# Side-chain edits in a minibinder against a RepB family protein

The target is a RepB family plasmid replication initiator protein from Parasutterella, possibly a single domain of it. The site spans helical, strand and loop residues, and mixes exposed hydrophobic side chains with acidic ones.

Target sequence: MKTKSKSGTLYKEDILQSVLELTAVQAEILSFILSGKTSDAIDLKAFYPVTAADISLLRDMEPQLAFETLQKESSSLFDQFVMIRGGIEAESDEDMEFYRWLGQLRYYEDDKAVGYLFSDMVKLYLPDILKSLQIREKKSSPIQRELGLFGDESGN

Starting binder, 83 residues: SELRRRFHRAAIAVSQIGDLESIERFRALLERSGDPEIREDAERTLRLYDRAGVKPPEKRDPRNEEAYREIDRMLDELERELE

A model of the two together, with the target as the first chain:
Amino acid sequence: MKTKSKSGTLYKEDILQSVLELTAVQAEILSFILSGKTSDAIDLKAFYPVTAADISLLRDMEPQLAFETLQKESSSLFDQFVMIRGGIEAESDEDMEFYRWLGQLRYYEDDKAVGYLFSDMVKLYLPDILKSLQIREKKSSPIQRELGLFGDESGN
Amino acid sequence: SELRRRFHRAAIAVSQIGDLESIERFRALLERSGDPEIREDAERTLRLYDRAGVKPPEKRDPRNEEAYREIDRMLDELERELE
């Protein structure tokens, strides 16, 4: 009986699909925080903030609507699961793992901001998540908006 | 308002992935700006990231060299704008 092997590509497809299923705002939140980082730069104990002002600048949106949008989209993101087949630590492509994007949300009312505490999955698969976000950007719009801190070469 | 946006982006960049030296350089440029709106916005950003537990490393991580080069470019540009 042949032992099942691991192709090493299914988890990448699953991550891409999960990123493609995000809303535009959710993808922008992730790009805003994660762009330009390596996995070691992700602190699983930090609540990475995004403000209504940040979203208002990225989406050309009124600040009050931006904070309401941020709260709604963050709650939706918090409820999402990511299913991965044959993940990095899996022995077989048949092994499935279910993750959350976020471990916790924190609301900073005075700052009109949301803080995002990431799950282990985000740190472990960061290169694939970033690649998938870039692929999503190419599919969704030719407009070169600044979605991350280090994307100004294209957006300027 | 373009200078204000550049300071805003720089405050975020040094807070998210900058080292202590980058943050100190940013603070010096912020003081030189002399603009109370720019100062207030940047200080609010720096304080928020501190409250959030996003701590700058003491030394640059070589794995993030591209990000540090971009931070240095941002700060160099701000410095030129203030000359």
């Amino acid at each position: 009986m042949k032992t099942k092997s691991k192709s090493g590509t299914l988890y990448k497809e699953d991550i891409l699909q999960s990123v493609l299923e995000l809303t535009a705002v959710q993808a922008e939140i992730l790009s805003f925080i994660l762009s330009g980082k390596t996995s070691d730069a992700i602190d699983l104990k930090a609540f990475y903030p995004v403000t209504a002002a940040d979203i208002s600048l990225l989406r050309d949106m009124e600040p009050q609507l931006a904070f309401e949008t941020l709260q709604k989209e963050s709650s939706s993101l918090f409820d999402q699961f990511v299913m991965i087949r044959g993940g990095i630590e899996a022995e077989s492509d048949e092994d499935m793992e279910f993750y959350r994007w976020l471990g916790q949300l924190r609301y900073y009312e005075d700052d009109k901001a949301v803080g995002y505490l990431f799950s282990d999955m985000v740190k472990l698969y960061l290169p694939d998540i970033l690649k998938s976000l870039q692929i999503r950007e190419k599919k969704s719009s030719p407009i070169q908006r600044e979605l991350g801190l280090f994307g100004d070469e294209s957006g300027n | 308002s373009e200078l204000r946006r550049r300071f805003h982006r720089a405050a975020i960049a040094v807070s998210q992935i900058g080292d202590l030296e980058s943050i100190e350089r940013f603070r010096a440029l912020l003081e030189r700006s002399g603009d109370p709106e720019i100062r207030e916005d940047a200080e609010r950003t720096l304080r928020l990231y501190d409250r959030a537990g996003v701590k700058p490393p003491e030394k640059r991580d070589p794995r993030n060299e591209e990000a540090y080069r971009e931070i240095d470019r941002m700060l160099d540009e701000l410095e030129r704008e203030l000359e």

All structures are predicted, and every change in binding reflects a computational model's assessment of those interfaces, not a measurement. Each variant is compared with the parent sequence, the best design up to that point.

## Isoleucine 17 to asparagine and arginine 44 to glutamine

Predicted binding is greatly improved by this pair, which enters the parent sequence. In the binder's first helix, Ile17 packs against target Lys37 and Phe150, whereas Asn17 hydrogen-bonds to Lys37. Binder Gln16 adds a backbone hydrogen bond to that lysine, and contacts with target Glu146 and Leu149 disappear. Position 44, in the third helix, only grazes target Asp111 in either form. A polar residue may suit the Lys37 loop, but the two effects cannot be separated.

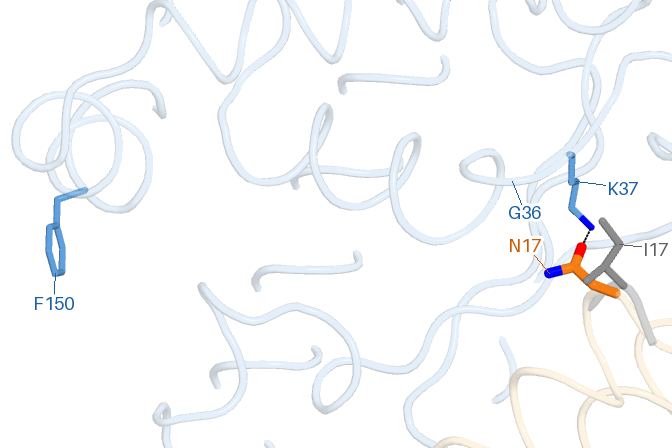
Isoleucine 17 to asparagine, with the old side chain in gray, the new in orange, and target Gly36, Lys37 and Phe150 in blue. Here and below, any dashes link polar atoms that lie close in one sampled model; the text goes by what most predictions agree on, which may be fewer bonds.

## Isoleucine 12 to valine and leucine 48 to isoleucine

These edits leave predicted binding essentially unchanged and are not kept. Val12, in the first helix, still rests on target Phe32, and Ile48, in the third, retains target Pro49, Tyr108, Asp111 and Ala113. Both patches appear to accept a similar branched hydrophobic residue.

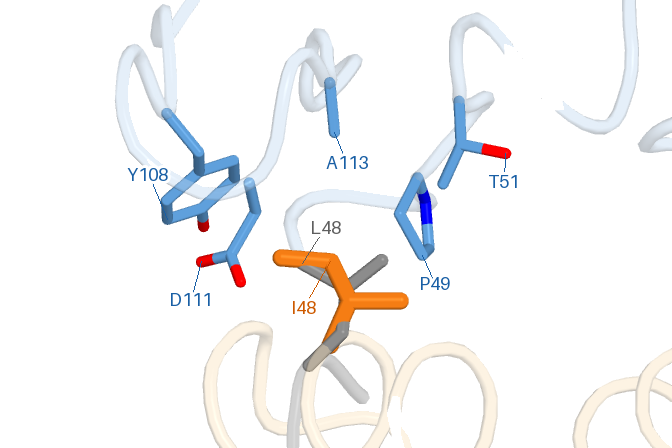
Leucine 48 to isoleucine, with target Pro49, Thr51, Tyr108, Asp111 and Ala113.

## Histidine 8 to asparagine and glutamine 16 to glutamate

This variant is expected to hurt binding considerably. First-helix position 8 loses only a marginal contact with target Asp54. Glu16 forms a salt bridge with target Lys37 but gives up glutamine's hydrogen bonds to that residue and to the backbone of target Phe32. Glutamate's side chain cannot donate a hydrogen bond, a plausible contributor to the loss.

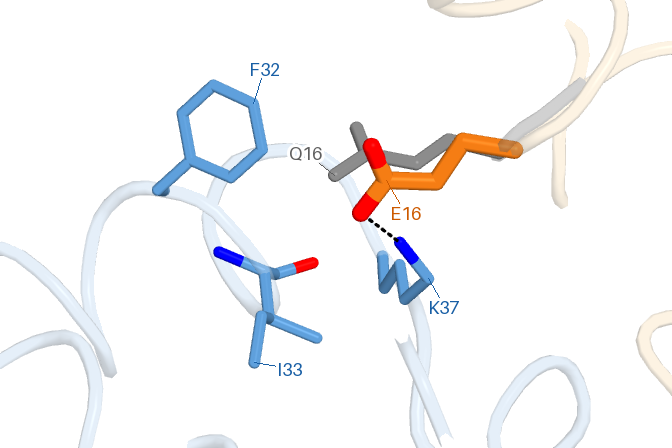
Glutamine 16 to glutamate, with target Phe32, Ile33 and Lys37.

## Glutamine 16 to tyrosine

Predicted binding falls sharply. The binder can no longer be placed reliably on the target, so the new contacts are uncertain. A large ring may be a poor substitute for the amide that reaches target Phe32's backbone.

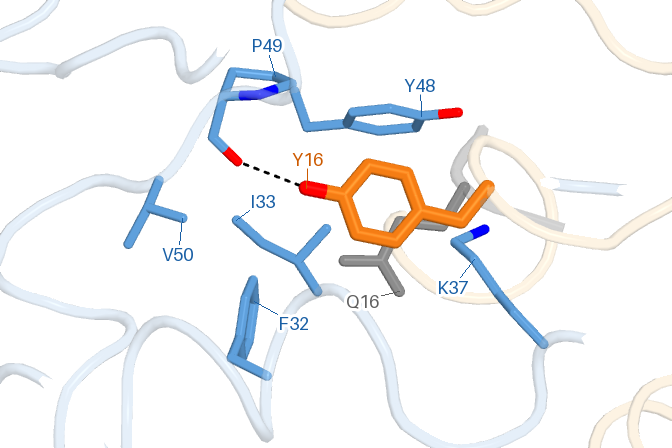
Glutamine 16 to tyrosine, with target Phe32, Ile33, Lys37, Tyr48, Pro49 and Val50.

## Isoleucine 12 to glutamate and leucine 48 to alanine

Together these edits greatly reduce predicted binding, and no dependable bound arrangement emerges. Glutamate replaces the hydrophobic partner of target Phe32 with a charge, while alanine removes most of the side chain covering target Pro49 and Tyr108. Either could be responsible.

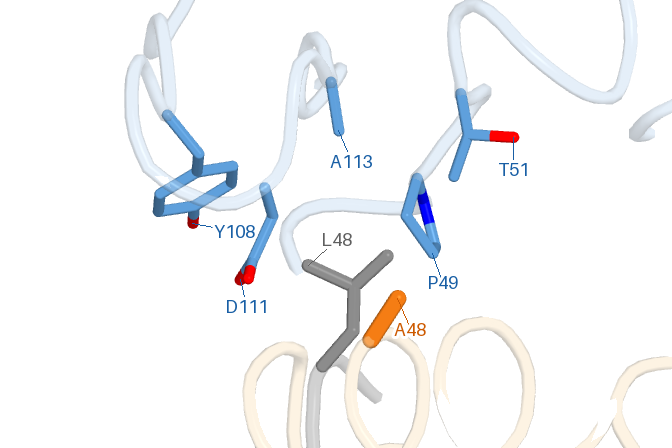
Leucine 48 to alanine, with target Pro49, Thr51, Tyr108, Asp111 and Ala113.

## Isoleucine 12 to valine and leucine 48 to glutamine

Predicted binding is reduced. The binder shifts, and Gln48 lies against target Pro49 and Thr51, leaving Tyr108, Asp111 and Ala113. Val12 keeps target Phe32 and was tolerated alongside Ile48, so the polar residue at 48 is the likelier cause.

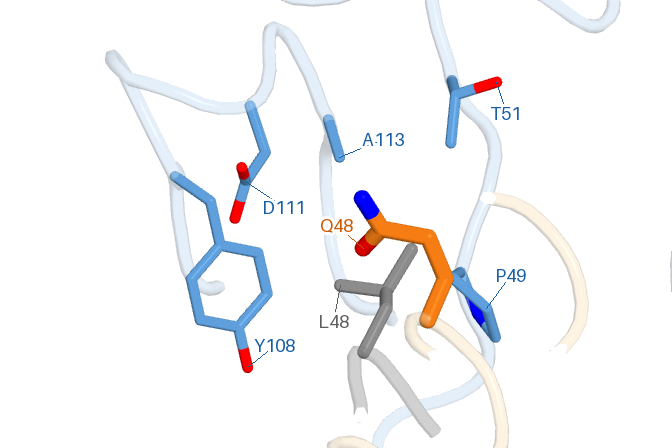
Leucine 48 to glutamine, with target Pro49, Thr51, Tyr108, Asp111 and Ala113.

## Arginine 51 to glutamine and arginine 63 to tyrosine

Replacing both arginines is expected to hurt markedly. Third-helix Arg51 packs against target Tyr108 and pairs with Asp111, while loop residue Arg63 pairs with target Asp40. Gln51 has no stable partner, and Tyr63 merely brushes target Thr38. Losing both salt bridges probably matters on this acidic surface, though their shares are unknown.

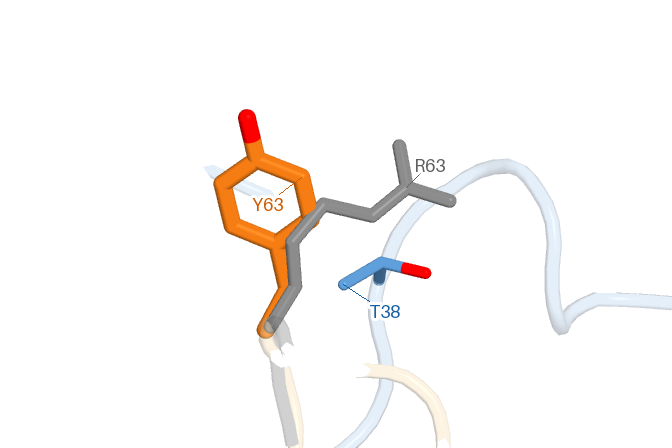
Arginine 63 to tyrosine near target Thr38, with the old binder overlaid on the new pose.

## Asparagine 64 to glutamate and glutamate 70 to arginine

Predicted binding is improved, and both edits join the parent sequence. Loop residue Asn64 already hydrogen-bonds to target Thr38; Glu64 keeps that bond, adds one to the threonine's backbone and packs against it. A carboxylate is well suited to accepting from both a hydroxyl and a backbone amide. Position 70, in the fourth helix, has no lasting contact before or after, although its charge reversal could contribute.

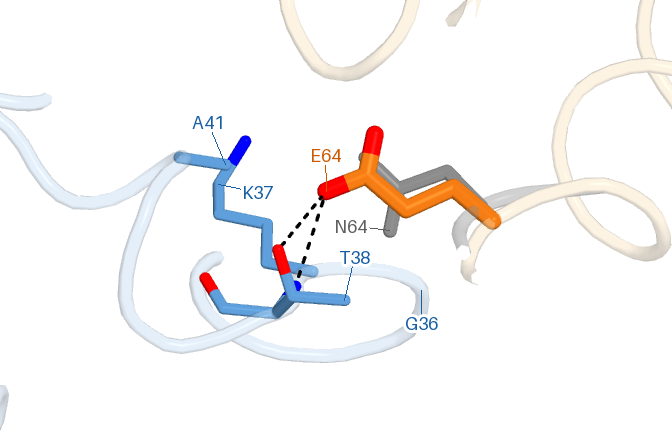
Asparagine 64 to glutamate, with target Gly36, Lys37, Thr38 and Ala41 and the old binder overlaid on the new pose.

## Valine 54 to threonine and glutamate 64 to lysine

A large drop in predicted binding follows. In the binder's loop, Thr54 preserves valine's packing against target Tyr48, but Lys64 abandons target Thr38. Lysine cannot accept the hydrogen bonds that glutamate does, making it the more likely cause.

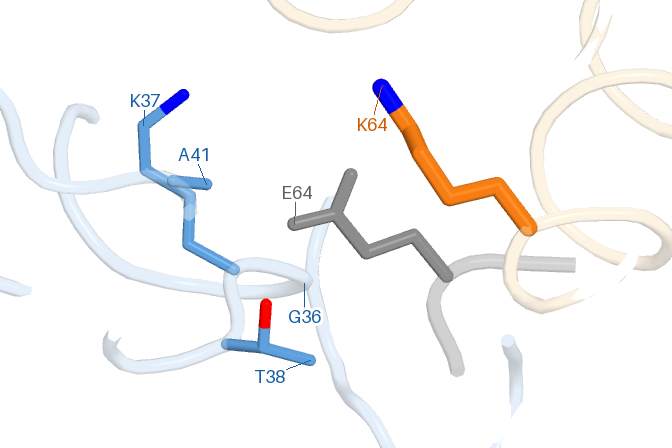
Glutamate 64 to lysine, with target Gly36, Lys37, Thr38 and Ala41.

## Alanine 52 to tyrosine

This third-helix edit is expected to hurt substantially. The backbone hydrogen bond to target Phe47 survives, but the side chain moves from target Pro49 to Tyr108, which binder Leu48 no longer touches. The ring may disturb existing packing without adequately replacing it.

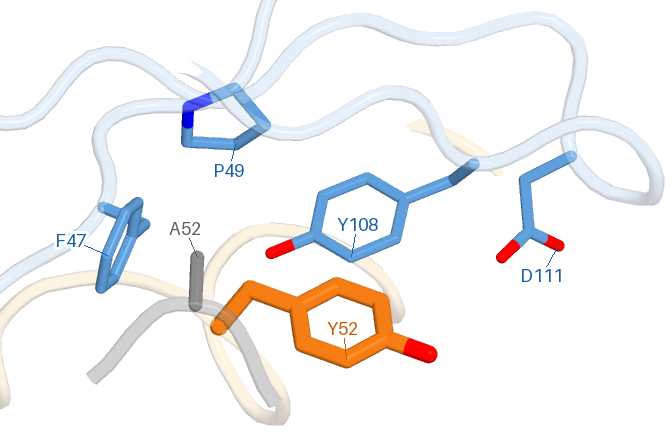
Alanine 52 to tyrosine, with target Phe47, Pro49, Tyr108 and Asp111.

## Tyrosine 49 to leucine

Predicted binding is greatly reduced. Third-helix Tyr49 packs against target Pro49, whereas leucine finds no consistent contact, and binder Gln16 and Asn17 lose hydrogen bonds to target Phe32 and Lys37. Aromatic rings pack well against proline, so hydrophobicity alone seems insufficient here.

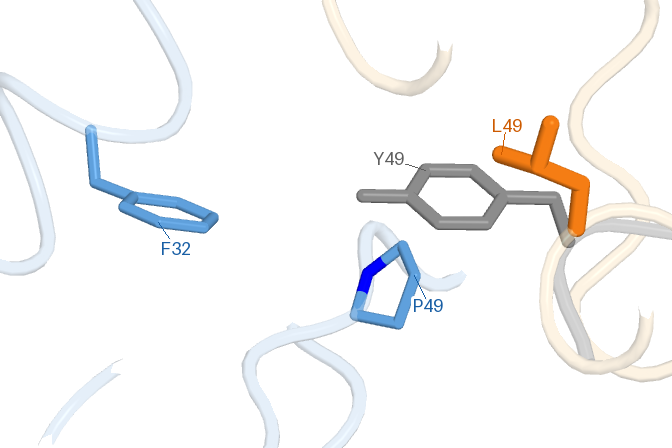
Tyrosine 49 to leucine, with target Phe32 and Pro49.

## Glutamine 16 to tyrosine in the Glu64 and Arg70 background

On the current parent sequence, tyrosine again lowers predicted binding sharply. It packs against target Phe32, Ile33 and Pro49 and hydrogen-bonds to Pro49's backbone. However, the bond to Phe32's backbone is gone, as is the one between binder Ala52 and target Phe47. The added packing apparently cannot compensate.

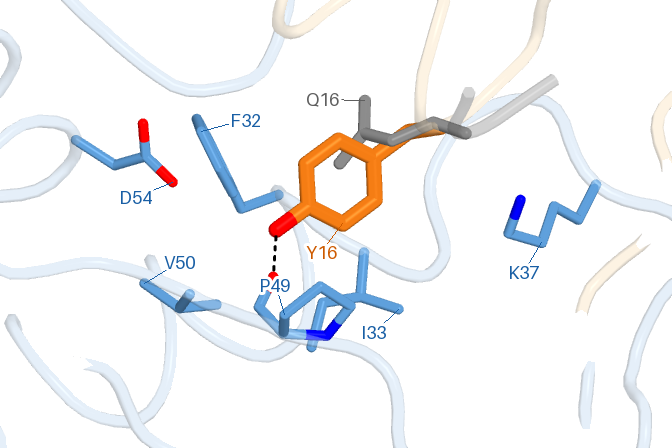
Glutamine 16 to tyrosine, with target Phe32, Ile33, Lys37, Pro49, Val50 and Asp54.

## Alanine 52 to tryptophan

Predicted binding is about the same, so alanine stays. Trp52 retains the Phe47 backbone bond and Pro49 packing, and spreads over target Phe47, Arg106, Tyr108 and Ala113 through Gly115. Binder Leu48 meanwhile loses target Tyr108 and Asp111, so gains and losses may cancel. Bulk alone therefore cannot explain the result with tyrosine.

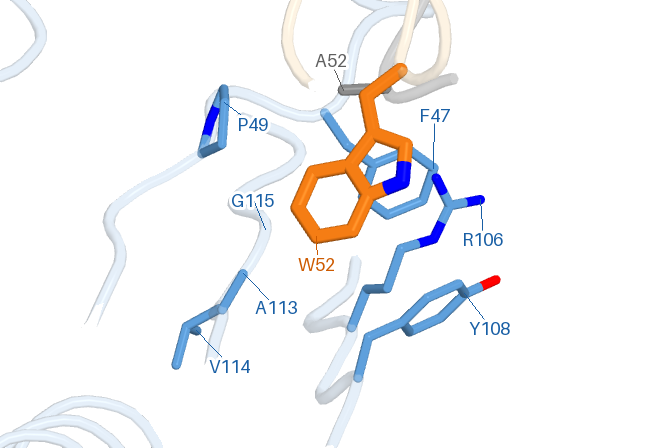
Alanine 52 to tryptophan, with target Phe47, Pro49, Arg106, Tyr108, Ala113, Val114 and Gly115.

## Isoleucine 12 to histidine and glutamine 16 to leucine

The combination is expected to hurt. His12 leaves target Phe32 to hydrogen-bond with target Asp54. Leu16 packs against target Phe32, Ile33, Lys37 and Tyr48, but its side chain cannot bond to Phe32's backbone. That bond is missing in every resolved replacement of Gln16, though His12 may share responsibility here.

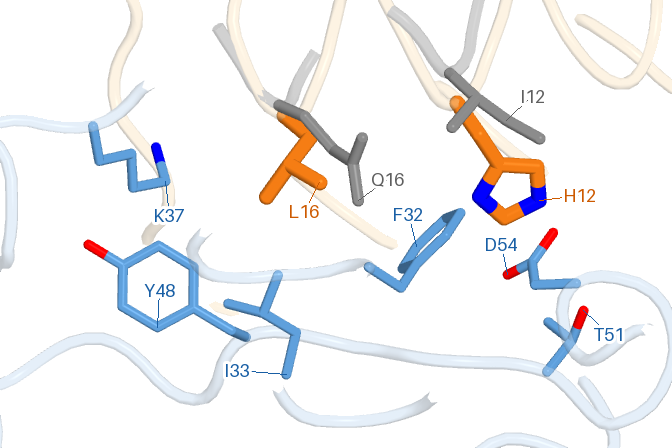
Glutamine 16 to leucine and isoleucine 12 to histidine, with target Phe32, Ile33, Lys37, Tyr48, Thr51 and Asp54.

## Threonine 45 to arginine

This edit is expected to help and is carried into the parent sequence. Third-helix Thr45 has no persistent partner, whereas the longer, positive arginine forms a salt bridge with target Asp54, the probable source of the gain. Binder Ala52 also gains packing against target Phe47. The hydrogen bond from binder Asn17 to target Lys37 is lost, suggesting that it is dispensable.

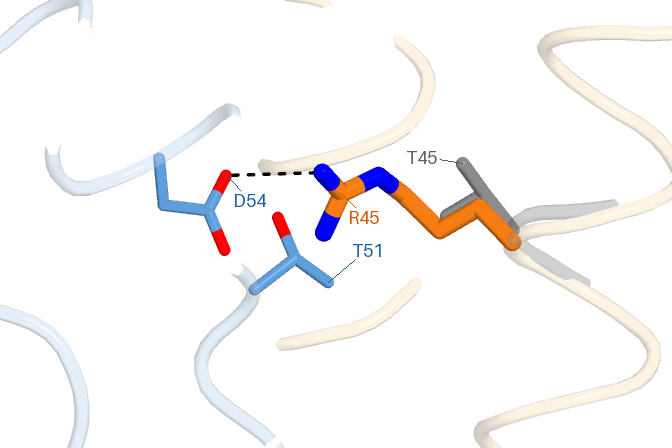
Threonine 45 to arginine, with target Thr51 and Asp54.

## Glutamate 64 to isoleucine

Isoleucine reduces predicted binding. It only skims target Gly36, Lys37 and Thr38, and makes neither of glutamate's hydrogen bonds. As a single edit, it supports the inference that Thr38 favors a hydrogen-bond acceptor.

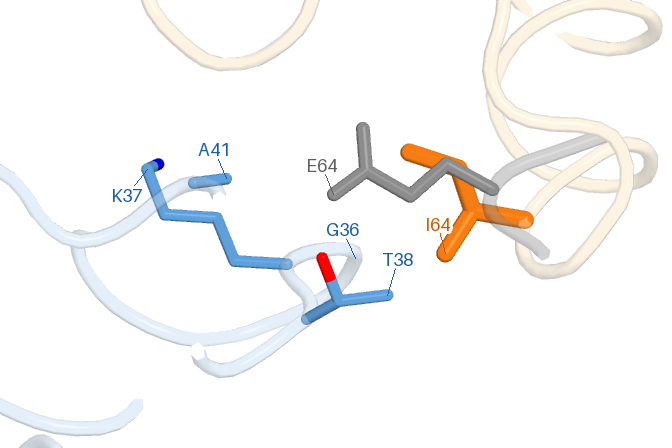
Glutamate 64 to isoleucine, with target Gly36, Lys37, Thr38 and Ala41.

## Asparagine 17 to leucine and tyrosine 49 to lysine

Predicted binding declines steeply. In this parent sequence, Asn17 and Tyr49 hydrogen-bond to the backbones of target Ser35 and Pro49, respectively. Leu17 instead packs against target Gly36, and Lys49 touches Pro49 without the bond. Both losses may count, and the earlier Leu49 variant suggests that removing the tyrosine could suffice.

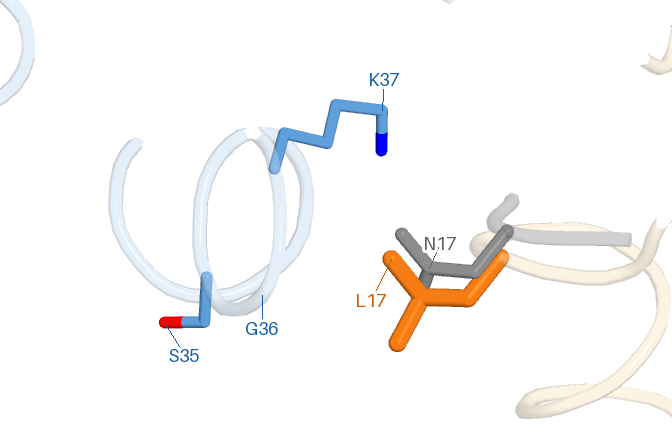
Asparagine 17 to leucine, with target Ser35, Gly36 and Lys37.

## The final design and the target's preferences

The best design carries Asn17, Gln44, Arg45, Glu64 and Arg70. Its interface is modelled with confidence, and its predicted binding is greatly improved over the start.

Final sequence: SELRRRFHRAAIAVSQNGDLESIERFRALLERSGDPEIREDAEQRLRLYDRAGVKPPEKRDPREEEAYRRIDRMLDELERELE

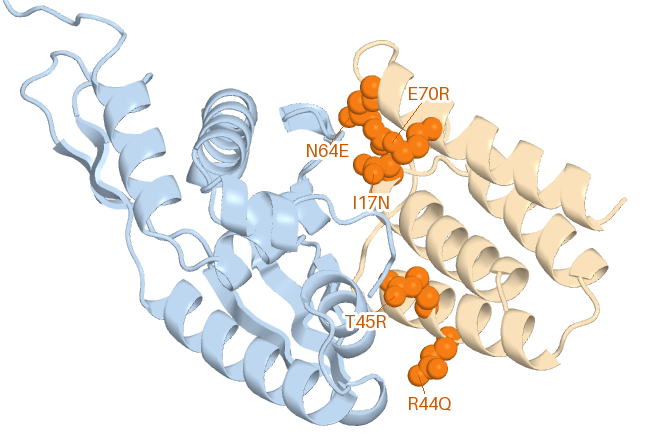
The final complex, with the target in pale blue, the binder in pale orange and side chains that differ from the start as orange spheres.

The predictions favor a hydrophobic center on the binder: a branched aliphatic residue at 12 against target Phe32, leucine or isoleucine at 48 against target Pro49 and Tyr108, and tyrosine at 49 on that same proline. Alanine suffices at 52, where the backbone bonds to target Phe47; tryptophan is tolerated there, but tyrosine is disfavored.

Around this center, they favor specific polar partners. Binder Gln16 and Asn17 reach the backbones of target Phe32 and Ser35, Glu64 engages target Thr38, and arginines at 45, 51 and 63 meet target Asp54, Asp111 and Asp40. The evidence for 12, 17, 48, 51 and 63 comes only from paired edits. The models argue against putting small or polar residues at 48, replacing Tyr49, removing the acceptor at 64, or trading Gln16's hydrogen bond for additional packing.